# Substitutions in a minibinder against an Hpt domain-containing protein

The target was an Hpt domain-containing protein from Candidatus Magnetobacterium casensis, possibly a single domain of it.

Target sequence: MAFEEDDEVIATYIEETSDRLDEIEDTLLGIHRTSRQEQEALLHGIFRCAHSIKAGANLLNLKHIEAISHSMENVLQFFRQHRHLPDEDAVTVLLSAIDGIRDLLRDIRVGRTSNISPAGVVSIVERLNMLMGQLHKP

Starting binder sequence: NSRPDRAYEILLGRPPNPKERPRVERIFERLRKRAGGGTSSSTVALLLVFYFDDFLEEELDRQ

All structures and binding outcomes described here were predicted by computation rather than measured.

## Step 1: Ile10 to Val, Leu47 to Pro and Val49 to Ile

In the binder's first helix, Ile10 lay against target Ala55, Asn58 and Leu59. In its third helix, Leu47 touched target Thr12, and Val49 touched target Ser52 and Ala55. Once Val, Pro and Ile were introduced at these respective positions, the design became a far weaker predicted binder and was set aside.

No reliable bound arrangement emerged. Proline lacks the backbone NH that helical hydrogen bonding requires, so Pro47 was a plausible cause, although it was not tested alone.

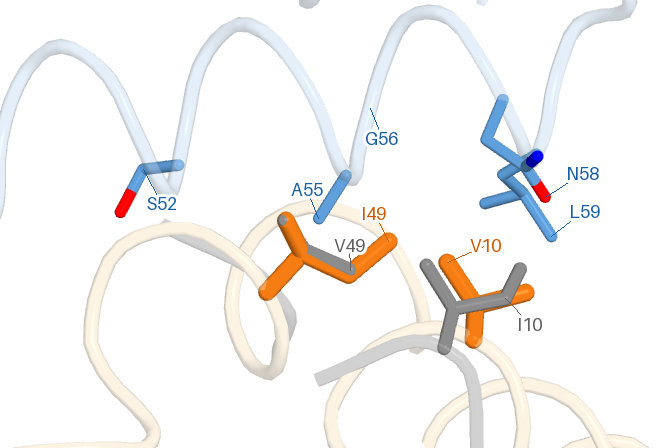
Val49 to Ile and Ile10 to Val, with old side chains in gray, new ones in orange, and target residues including Ser52, Ala55 and Leu59 in blue. Dashes in these pictures mark polar contacts in a single prediction; the text follows the consensus of the predictions, so the two can differ.

## Step 2: Ser42 to Gly

Binder Ser42, in the third helix, only grazed target Val9. Replacing it with Gly had a roughly neutral influence on predicted binding, and the starting design was retained.

Gly42 grazed the same residue, while binder Val49 lost its packing against target Ser52. The serine side chain probably contributed little.

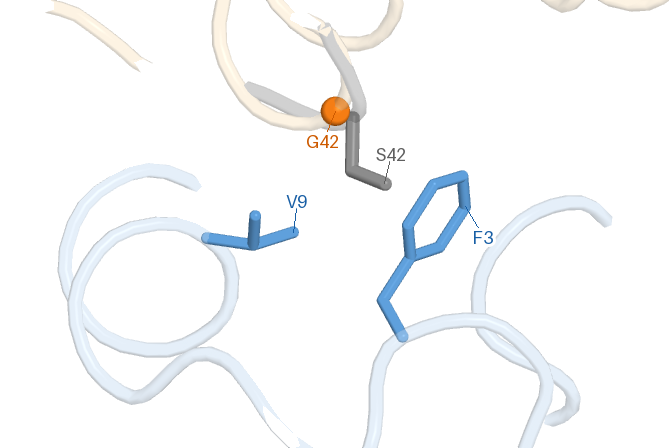
Ser42 to Gly, near target Phe3 and Val9.

## Step 3: Leu12 to Ala, Ser42 to Arg and Asp53 to Pro

Binder Leu12, in the first helix, had no lasting target contact. In the third helix, Ser42 brushed target Val9, and Asp53 formed a salt bridge with target Arg48. With Ala12, Arg42 and Pro53, the predicted affinity rose, and this became the best design so far.

Arg42 formed a salt bridge with target Asp6 and packed against Val9, whereas Pro53 only skimmed target Arg48 and Ser52. Binder Ser40 and Val49 gained hydrogen bonds to target Glu8 and Ser52, respectively, while the first helix lost contacts with target His51, Ala55 and Asn58. Arginine's long, positively charged side chain plausibly suited this acidic stretch of the target, but its share of the gain was not isolated.

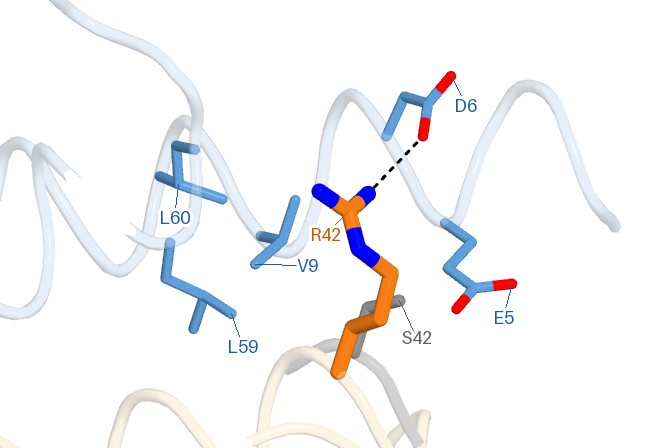
Ser42 to Arg, near target Glu5, Asp6 and Val9.

## Step 4: Ala45 to Arg and Phe50 to Leu

In the binder's third helix, Ala45 made slight contact with target Leu59, while Phe50 nestled among target Tyr13, Glu16, Thr17, Arg20, Ser52 and Ile53. Our model estimated that substituting Arg45 and Leu50 diminished binding, so neither was kept.

Arg45 packed against target Leu59, but Leu50 gave up the packing against target Thr17, Arg20 and Ile53, and binder Val49 lost its hold on target Ser52. Leucine may have filled the site less fully than the aromatic ring, though Arg45 could also have been costly.

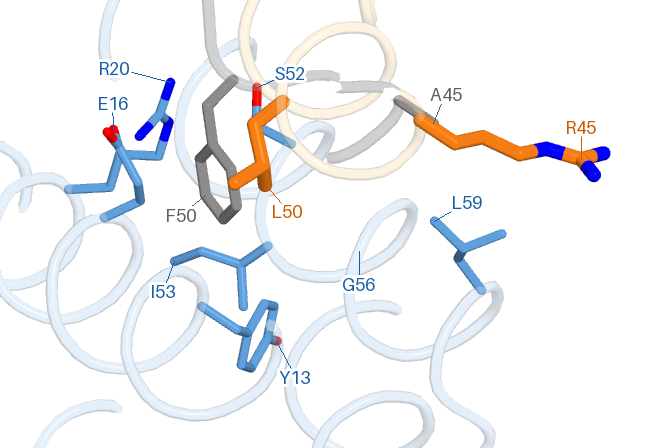
Phe50 to Leu and Ala45 to Arg, near target Tyr13, Glu16, Arg20, Ser52 and Leu59.

## Step 5: Leu47 to Val, Tyr51 to Phe and Glu57 to Met

Along the binder's third helix, Leu47 touched target Thr12, Tyr51 hydrogen-bonded to target Glu16, and Glu57 had no regular partner. The predicted outcome of substituting Val47, Phe51 and Met57 was a greatly destabilized complex, and the variant was dropped.

The binder could not be placed with confidence. Phenylalanine lacks the hydroxyl that bonded to target Glu16, and valine is less suited to helices than leucine, so either change may have contributed.

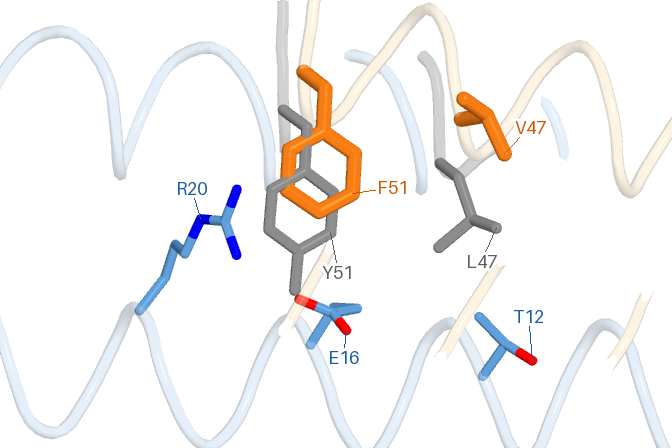
Tyr51 to Phe and Leu47 to Val, near target Thr12, Glu16 and Arg20.

## Step 6: Glu57 to His

Binder Glu57, late in the third helix, made no persistent contact with the target. In the Glu57 to His variant, predicted recognition of the target was intact but about the same, so Glu57 stayed.

His57 lightly touched target His51, and binder Leu46 gained contact with target Gly56. Position 57 was probably too peripheral for this exchange to matter.

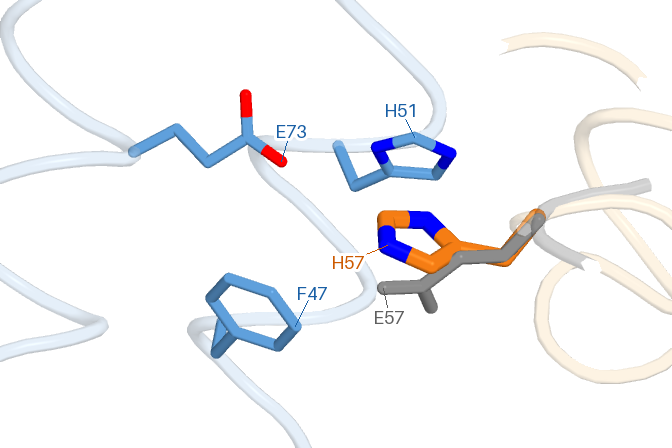
Glu57 to His, near target Phe47, His51 and Glu73.

## Step 7: Leu46 to Tyr

Binder Leu46 projected from the third helix into a largely nonpolar patch formed by target Val9, Thr12, Tyr13 and Leu59. Once Leu46 to Tyr was introduced, the design became a much weaker binder in the prediction, and leucine was retained.

No dependable model of the complex resulted. Tyrosine's rigid ring and polar hydroxyl were probably hard to accommodate in a space that fitted an aliphatic side chain.

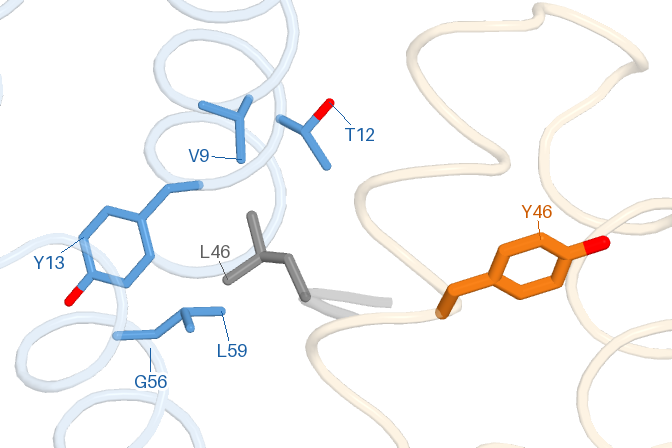
Leu46 to Tyr, laid onto the earlier design's pose, near target Val9, Thr12, Tyr13 and Leu59.

## Step 8: Ile10 to Ala and Leu11 to Met

In the binder's first helix, Ile10 by now only grazed target Leu59, while Leu11 packed against it. Placing Ala10 and Met11 within this binding region favored predicted binding, and the pair joined the best design so far.

Ala10 settled against target Ala55, and Met11 made a backbone hydrogen bond to target His51. Binder Leu46 shifted from target Leu59 to Leu60, and binder Phe50 lost contact with target Thr17 and Ile53. The pair may have let the first helix sit more snugly, although neither substitution was tested separately.

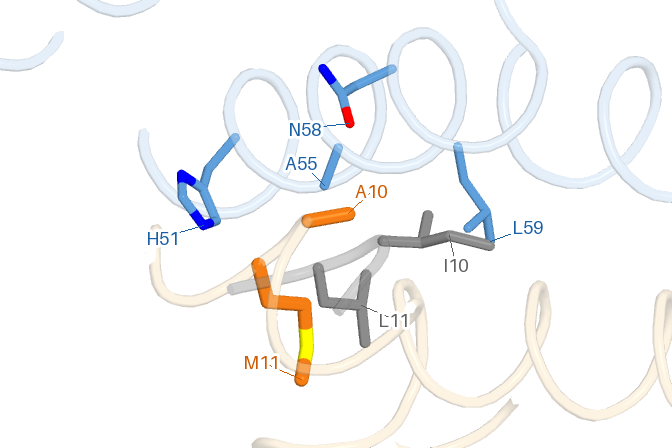
Ile10 to Ala and Leu11 to Met, with the old binder laid onto the new pose, near target His51, Ala55, Asn58 and Leu59.

## Step 9: Ser40 to Pro and Val49 to Ile

Binder Ser40, in the loop before the third helix, held target Glu8 through backbone and side-chain hydrogen bonds. Binder Val49 rested against target Ser52 and Ala55. With Pro40 and Ile49, the computed affinity fell sharply, and both were discarded.

Pro40 touched target Glu5 and Glu8 without hydrogen bonding, and binder Thr43 also let go of Glu8. Ile49 kept valine's contacts and added target Leu59. Suspicion therefore fell mainly on proline, which cannot donate a hydrogen bond.

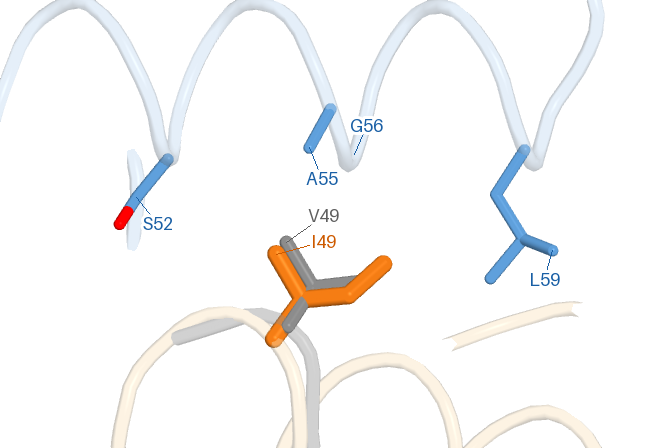
Val49 to Ile, near target Ser52, Ala55, Gly56 and Leu59.

## Step 10: Ala45 to Leu

Binder Ala45, in the third helix, had only marginal contact with target Leu59. Our model estimated that Ala45 to Leu greatly diminished binding, so alanine stayed.

Leu45 made the same marginal contact, and binder Ser40 lost its backbone hydrogen bond to target Glu8. These changes did not fully explain so large a drop. Together with the Arg45 variant, the result suggested a preference for a small residue here.

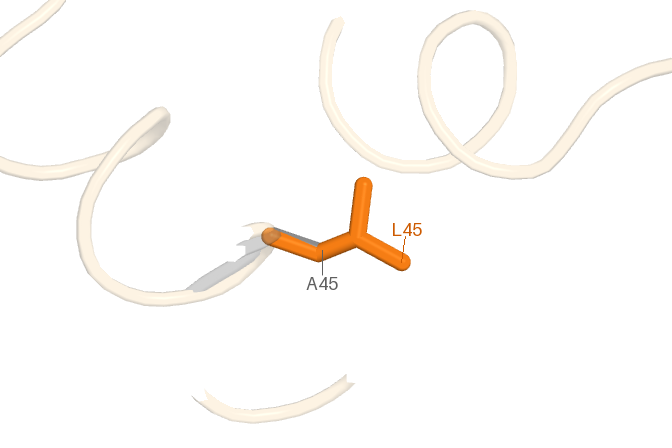
Ala45 to Leu, with no target residue close enough to be drawn.

## Step 11: Val49 to His, Phe50 to Tyr and Asp54 to Gln

On the binder's third helix, Val49 touched target Ser52 and Ala55, Phe50 lay among target Tyr13, Glu16, Arg20 and Ser52, and Asp54 formed a salt bridge with target Arg48. Substituting His49, Tyr50 and Gln54 strongly destabilized the modelled complex, and none was carried forward.

The binder's position became uncertain. Adding polar groups at packed positions and removing a charge that paired with the target could each have been unfavorable.

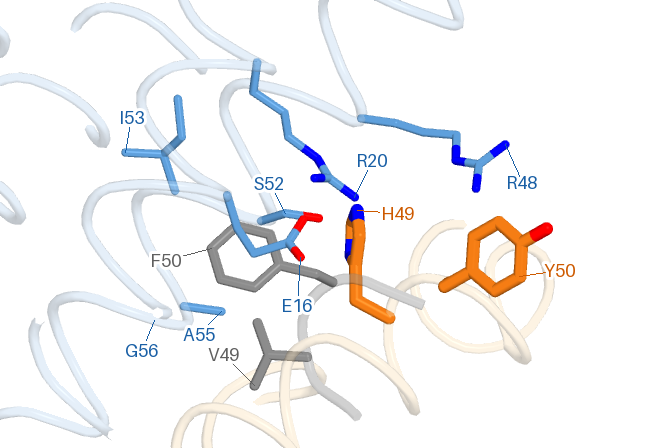
Phe50 to Tyr and Val49 to His, laid onto the earlier design's pose, near target Glu16, Arg20, Ser52 and Ala55.

## Step 12: Phe50 to Trp and Asp54 to Glu

This step enlarged binder Phe50, which sat between target Tyr13, Glu16, Arg20 and Ser52, and lengthened binder Asp54, the partner of target Arg48. In the variant carrying Trp50 and Glu54, predicted recognition was far poorer, and the best design so far stood.

No trustworthy contacts could be assigned. Tryptophan may have been too bulky, although glutamate's extra length could also have disturbed the salt bridge despite preserving the charge.

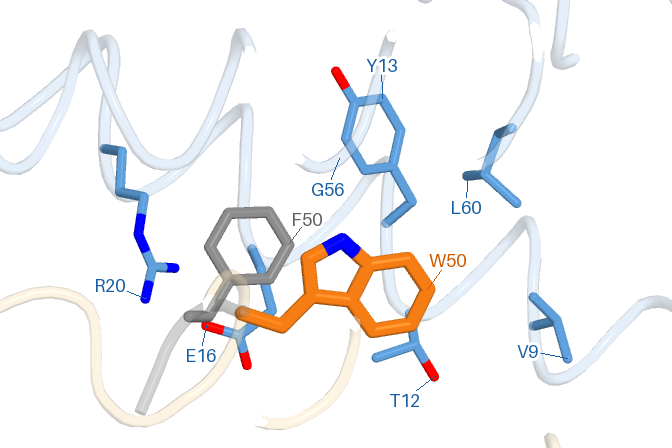
Phe50 to Trp, near target Tyr13, Glu16, Arg20 and Gly56.

## Step 13: Tyr51 to Gly, Pro53 to Ala and Asp54 to Glu

In the binder's third helix, Tyr51 packed against and hydrogen-bonded to target Glu16, while Pro53 and Asp54 engaged target Arg48. Once Gly51, Ala53 and Glu54 were introduced, the binder was predicted to be far weaker, and the set was rejected.

Neither Gly51 nor Glu54 kept a stable target contact, and Ala53 only brushed target Arg48 and Ser52. Losing both the hydrogen bond and the salt bridge probably mattered, and glycine may also have loosened the helix.

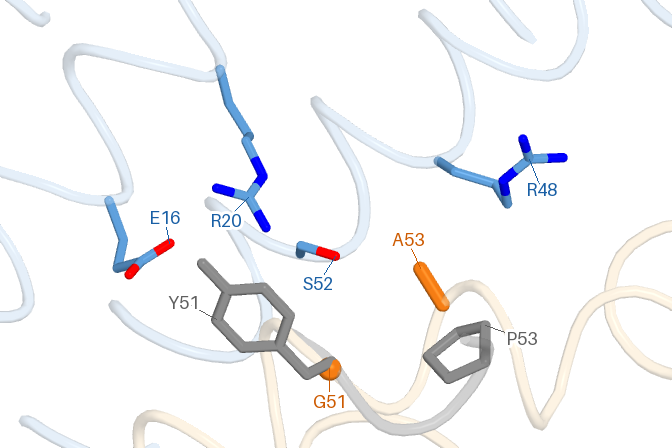
Pro53 to Ala and Tyr51 to Gly, near target Glu16, Arg20, Arg48 and Ser52.

## Step 14: Thr39 to Phe, Ser40 to Arg and Leu47 to Tyr

In the binder's loop, Thr39 skimmed target Glu8 and Ser40 hydrogen-bonded to it. Binder Leu47, in the third helix, lay against target Thr12 and Glu16. Placing Phe39, Arg40 and Tyr47 in the binding region strongly disfavored predicted binding, so they were not kept.

Tyr47 preserved leucine's contacts, but Phe39 had no consistent partner and Arg40 scarcely reached target Glu8. A complementary charge apparently could not replace serine's hydrogen bonds, though the other substitutions may have shared the blame.

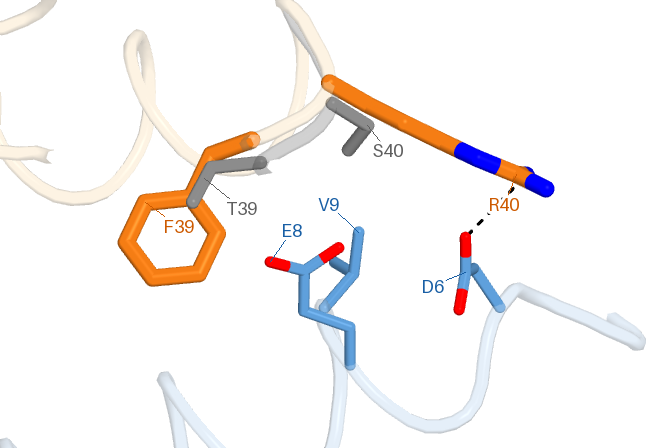
Ser40 to Arg and Thr39 to Phe, near target Asp6, Glu8 and Val9.

## Step 15: Ser40 to Pro

Binder Ser40, the loop residue hydrogen-bonded to target Glu8, was now changed alone. With Ser40 to Pro, the predicted affinity fell steeply, and serine remained.

Pro40 packed against target Glu5 instead. Binder Thr43 lost its hydrogen bond and packing with target Glu8, and binder Arg42 came away from target Val9. Proline was thus sufficient for a large loss like that in step 9, probably because it dismantled the hydrogen bonding around Glu8.

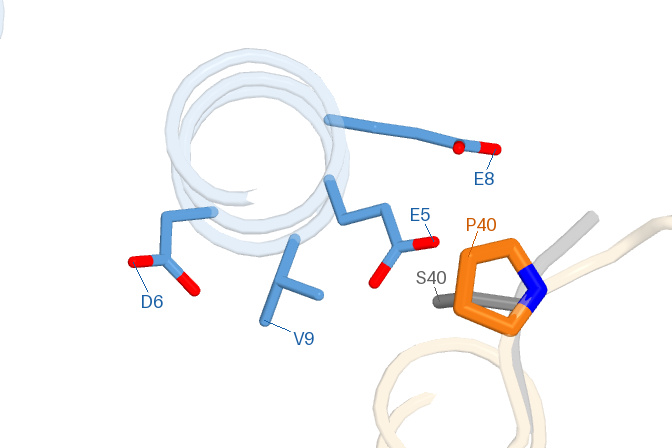
Ser40 to Pro, near target Glu5, Asp6, Glu8 and Val9.

## Step 16: Ala7 to Asn, Ala10 to Glu and Glu57 to Asp

In the binder's first helix, Ala7 grazed target Leu59 and Ala10 packed against target Ala55. Binder Glu57 lightly touched target Arg48. Our model estimated that Asn7, Glu10 and Asp57 together severely diminished binding, and they were dropped.

Asn7 and Glu10 had no sustained target contacts, and Asp57 only skimmed target His44, Phe47 and Arg48. Binder Met11 and Ser40 lost their hydrogen bonds to target His51 and Glu8, respectively. Polar side chains may have been a poor match for the nonpolar surface facing the first helix.

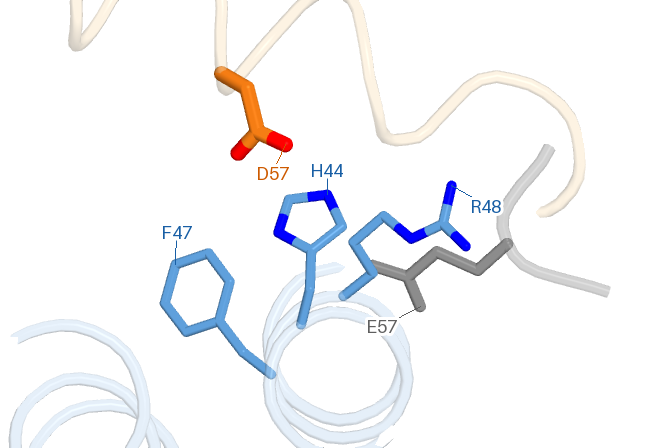
Glu57 to Asp, with the old binder laid onto the new pose, near target His44, Phe47 and Arg48.

## Step 17: Ala35 to Val

Binder Ala35 sat in the second helix, without lasting contact with the target. The predicted outcome of Ala35 to Val was a more stable complex, which made this the best design so far.

Val35 had no steady target partner either, but binder Arg6 gained a hydrogen bond to target Asn58, and binder Leu46 regained target Leu59. Any benefit was presumably indirect, perhaps through packing within the binder, and the contacts did not establish how it arose.

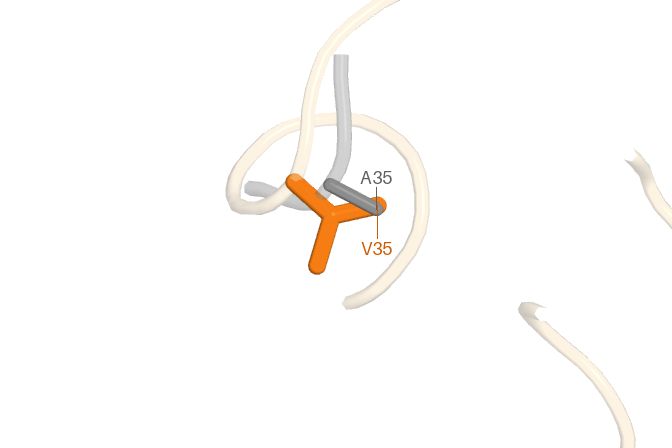
Ala35 to Val, with no target residue close enough to be drawn.

## Step 18: Arg3 to Gln, Leu46 to Ile and Val49 to Ile

Binder Arg3, in the first helix, had no regular target partner. In the third helix, Leu46 touched target Val9, Thr12, Tyr13, Leu59 and Leu60, and Val49 touched target Ser52 and Ala55. In the variant with Gln3, Ile46 and Ile49, predicted recognition was essentially unchanged, and the substitutions were not adopted.

Ile46 kept only target Tyr13 and Leu60, whereas Ile49 added target Gly56 and Leu59 and a backbone hydrogen bond to Ser52. Gains and losses may have cancelled. Ile49 was tolerated here, suggesting that it was not the main problem in steps 1 and 9.

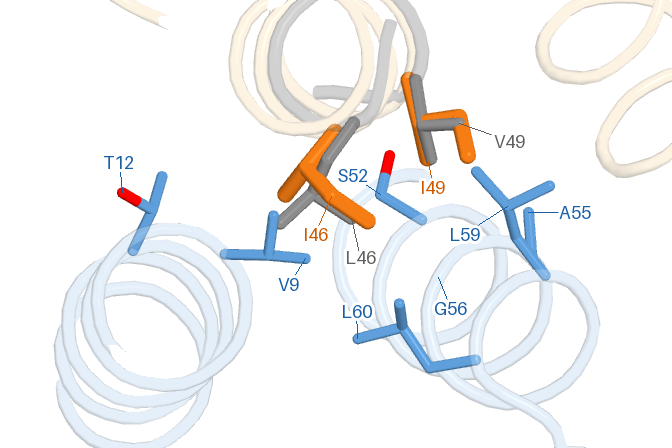
Leu46 to Ile and Val49 to Ile, near target Val9, Ser52, Ala55, Leu59 and Leu60.

## Step 19: Tyr51 to Ala

Binder Tyr51, in the third helix, lay against target Glu16 and hydrogen-bonded to it. Once Tyr51 to Ala was introduced, the design became a far weaker predicted binder, and tyrosine was kept.

Ala51 made no lasting target contact, and new packing of binder Met11 against target His51 and Ala55 did not compensate. Tyrosine's reach and hydroxyl probably both mattered, consistent with the earlier variants containing Phe51 or Gly51.

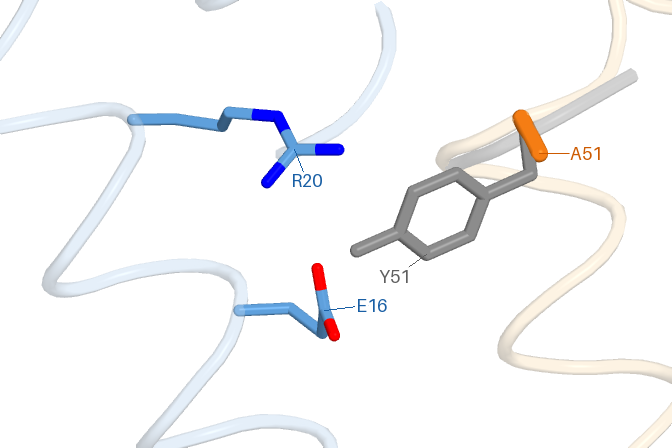
Tyr51 to Ala, near target Glu16 and Arg20.

## The resulting design

The best design overall came from step 17 and was predicted to bind far better than the start, with a confidently modelled interface. It carried Ile10 to Ala, Leu11 to Met, Leu12 to Ala, Ala35 to Val, Ser42 to Arg and Asp53 to Pro.

Final binder sequence: NSRPDRAYEAMAGRPPNPKERPRVERIFERLRKRVGGGTSSRTVALLLVFYFPDFLEEELDRQ

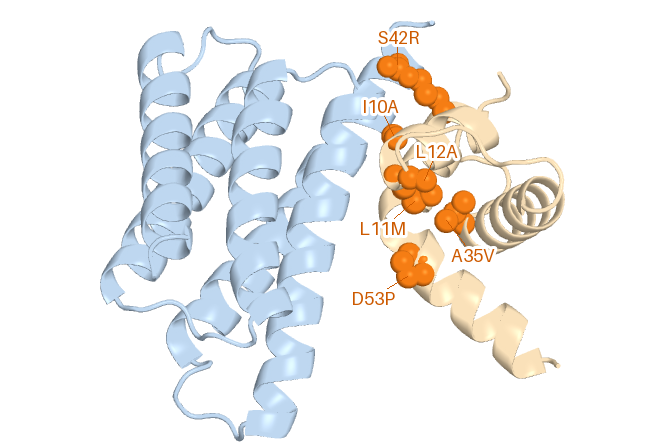
The whole final complex, with the target in pale blue, the binder in pale orange and side chains that differ from the start as orange spheres.

## What this target wants from a binder

The predictions favored an interface carried by the binder's third helix and the loop before it. At its nonpolar center were an aliphatic residue at position 46, against target Tyr13, Leu59 and Leu60, a branched one at 49, against target Ser52 and Ala55, and phenylalanine at 50, between target Tyr13, Glu16, Arg20 and Ser52. Binder Leu47 covered target Thr12 and Glu16.

Around that center, the predictions favored well-placed polar partners: binder Ser40 and Thr43 for target Glu8, and binder Tyr51 for target Glu16. The best design also paired its Arg42 with target Asp6 and its Asp54 with target Arg48, and set its Ala10 and Met11 beside target Ala55 and His51, although these choices were tested only in combinations. Binder Val35 helped from outside the interface.

The predictions argued most directly against proline at binder position 40, leucine at 45, tyrosine at 46 and alanine at 51. With less certainty, they also disfavored replacing Phe50 or Asp54, putting proline at 47, and placing polar side chains at 7 and 10.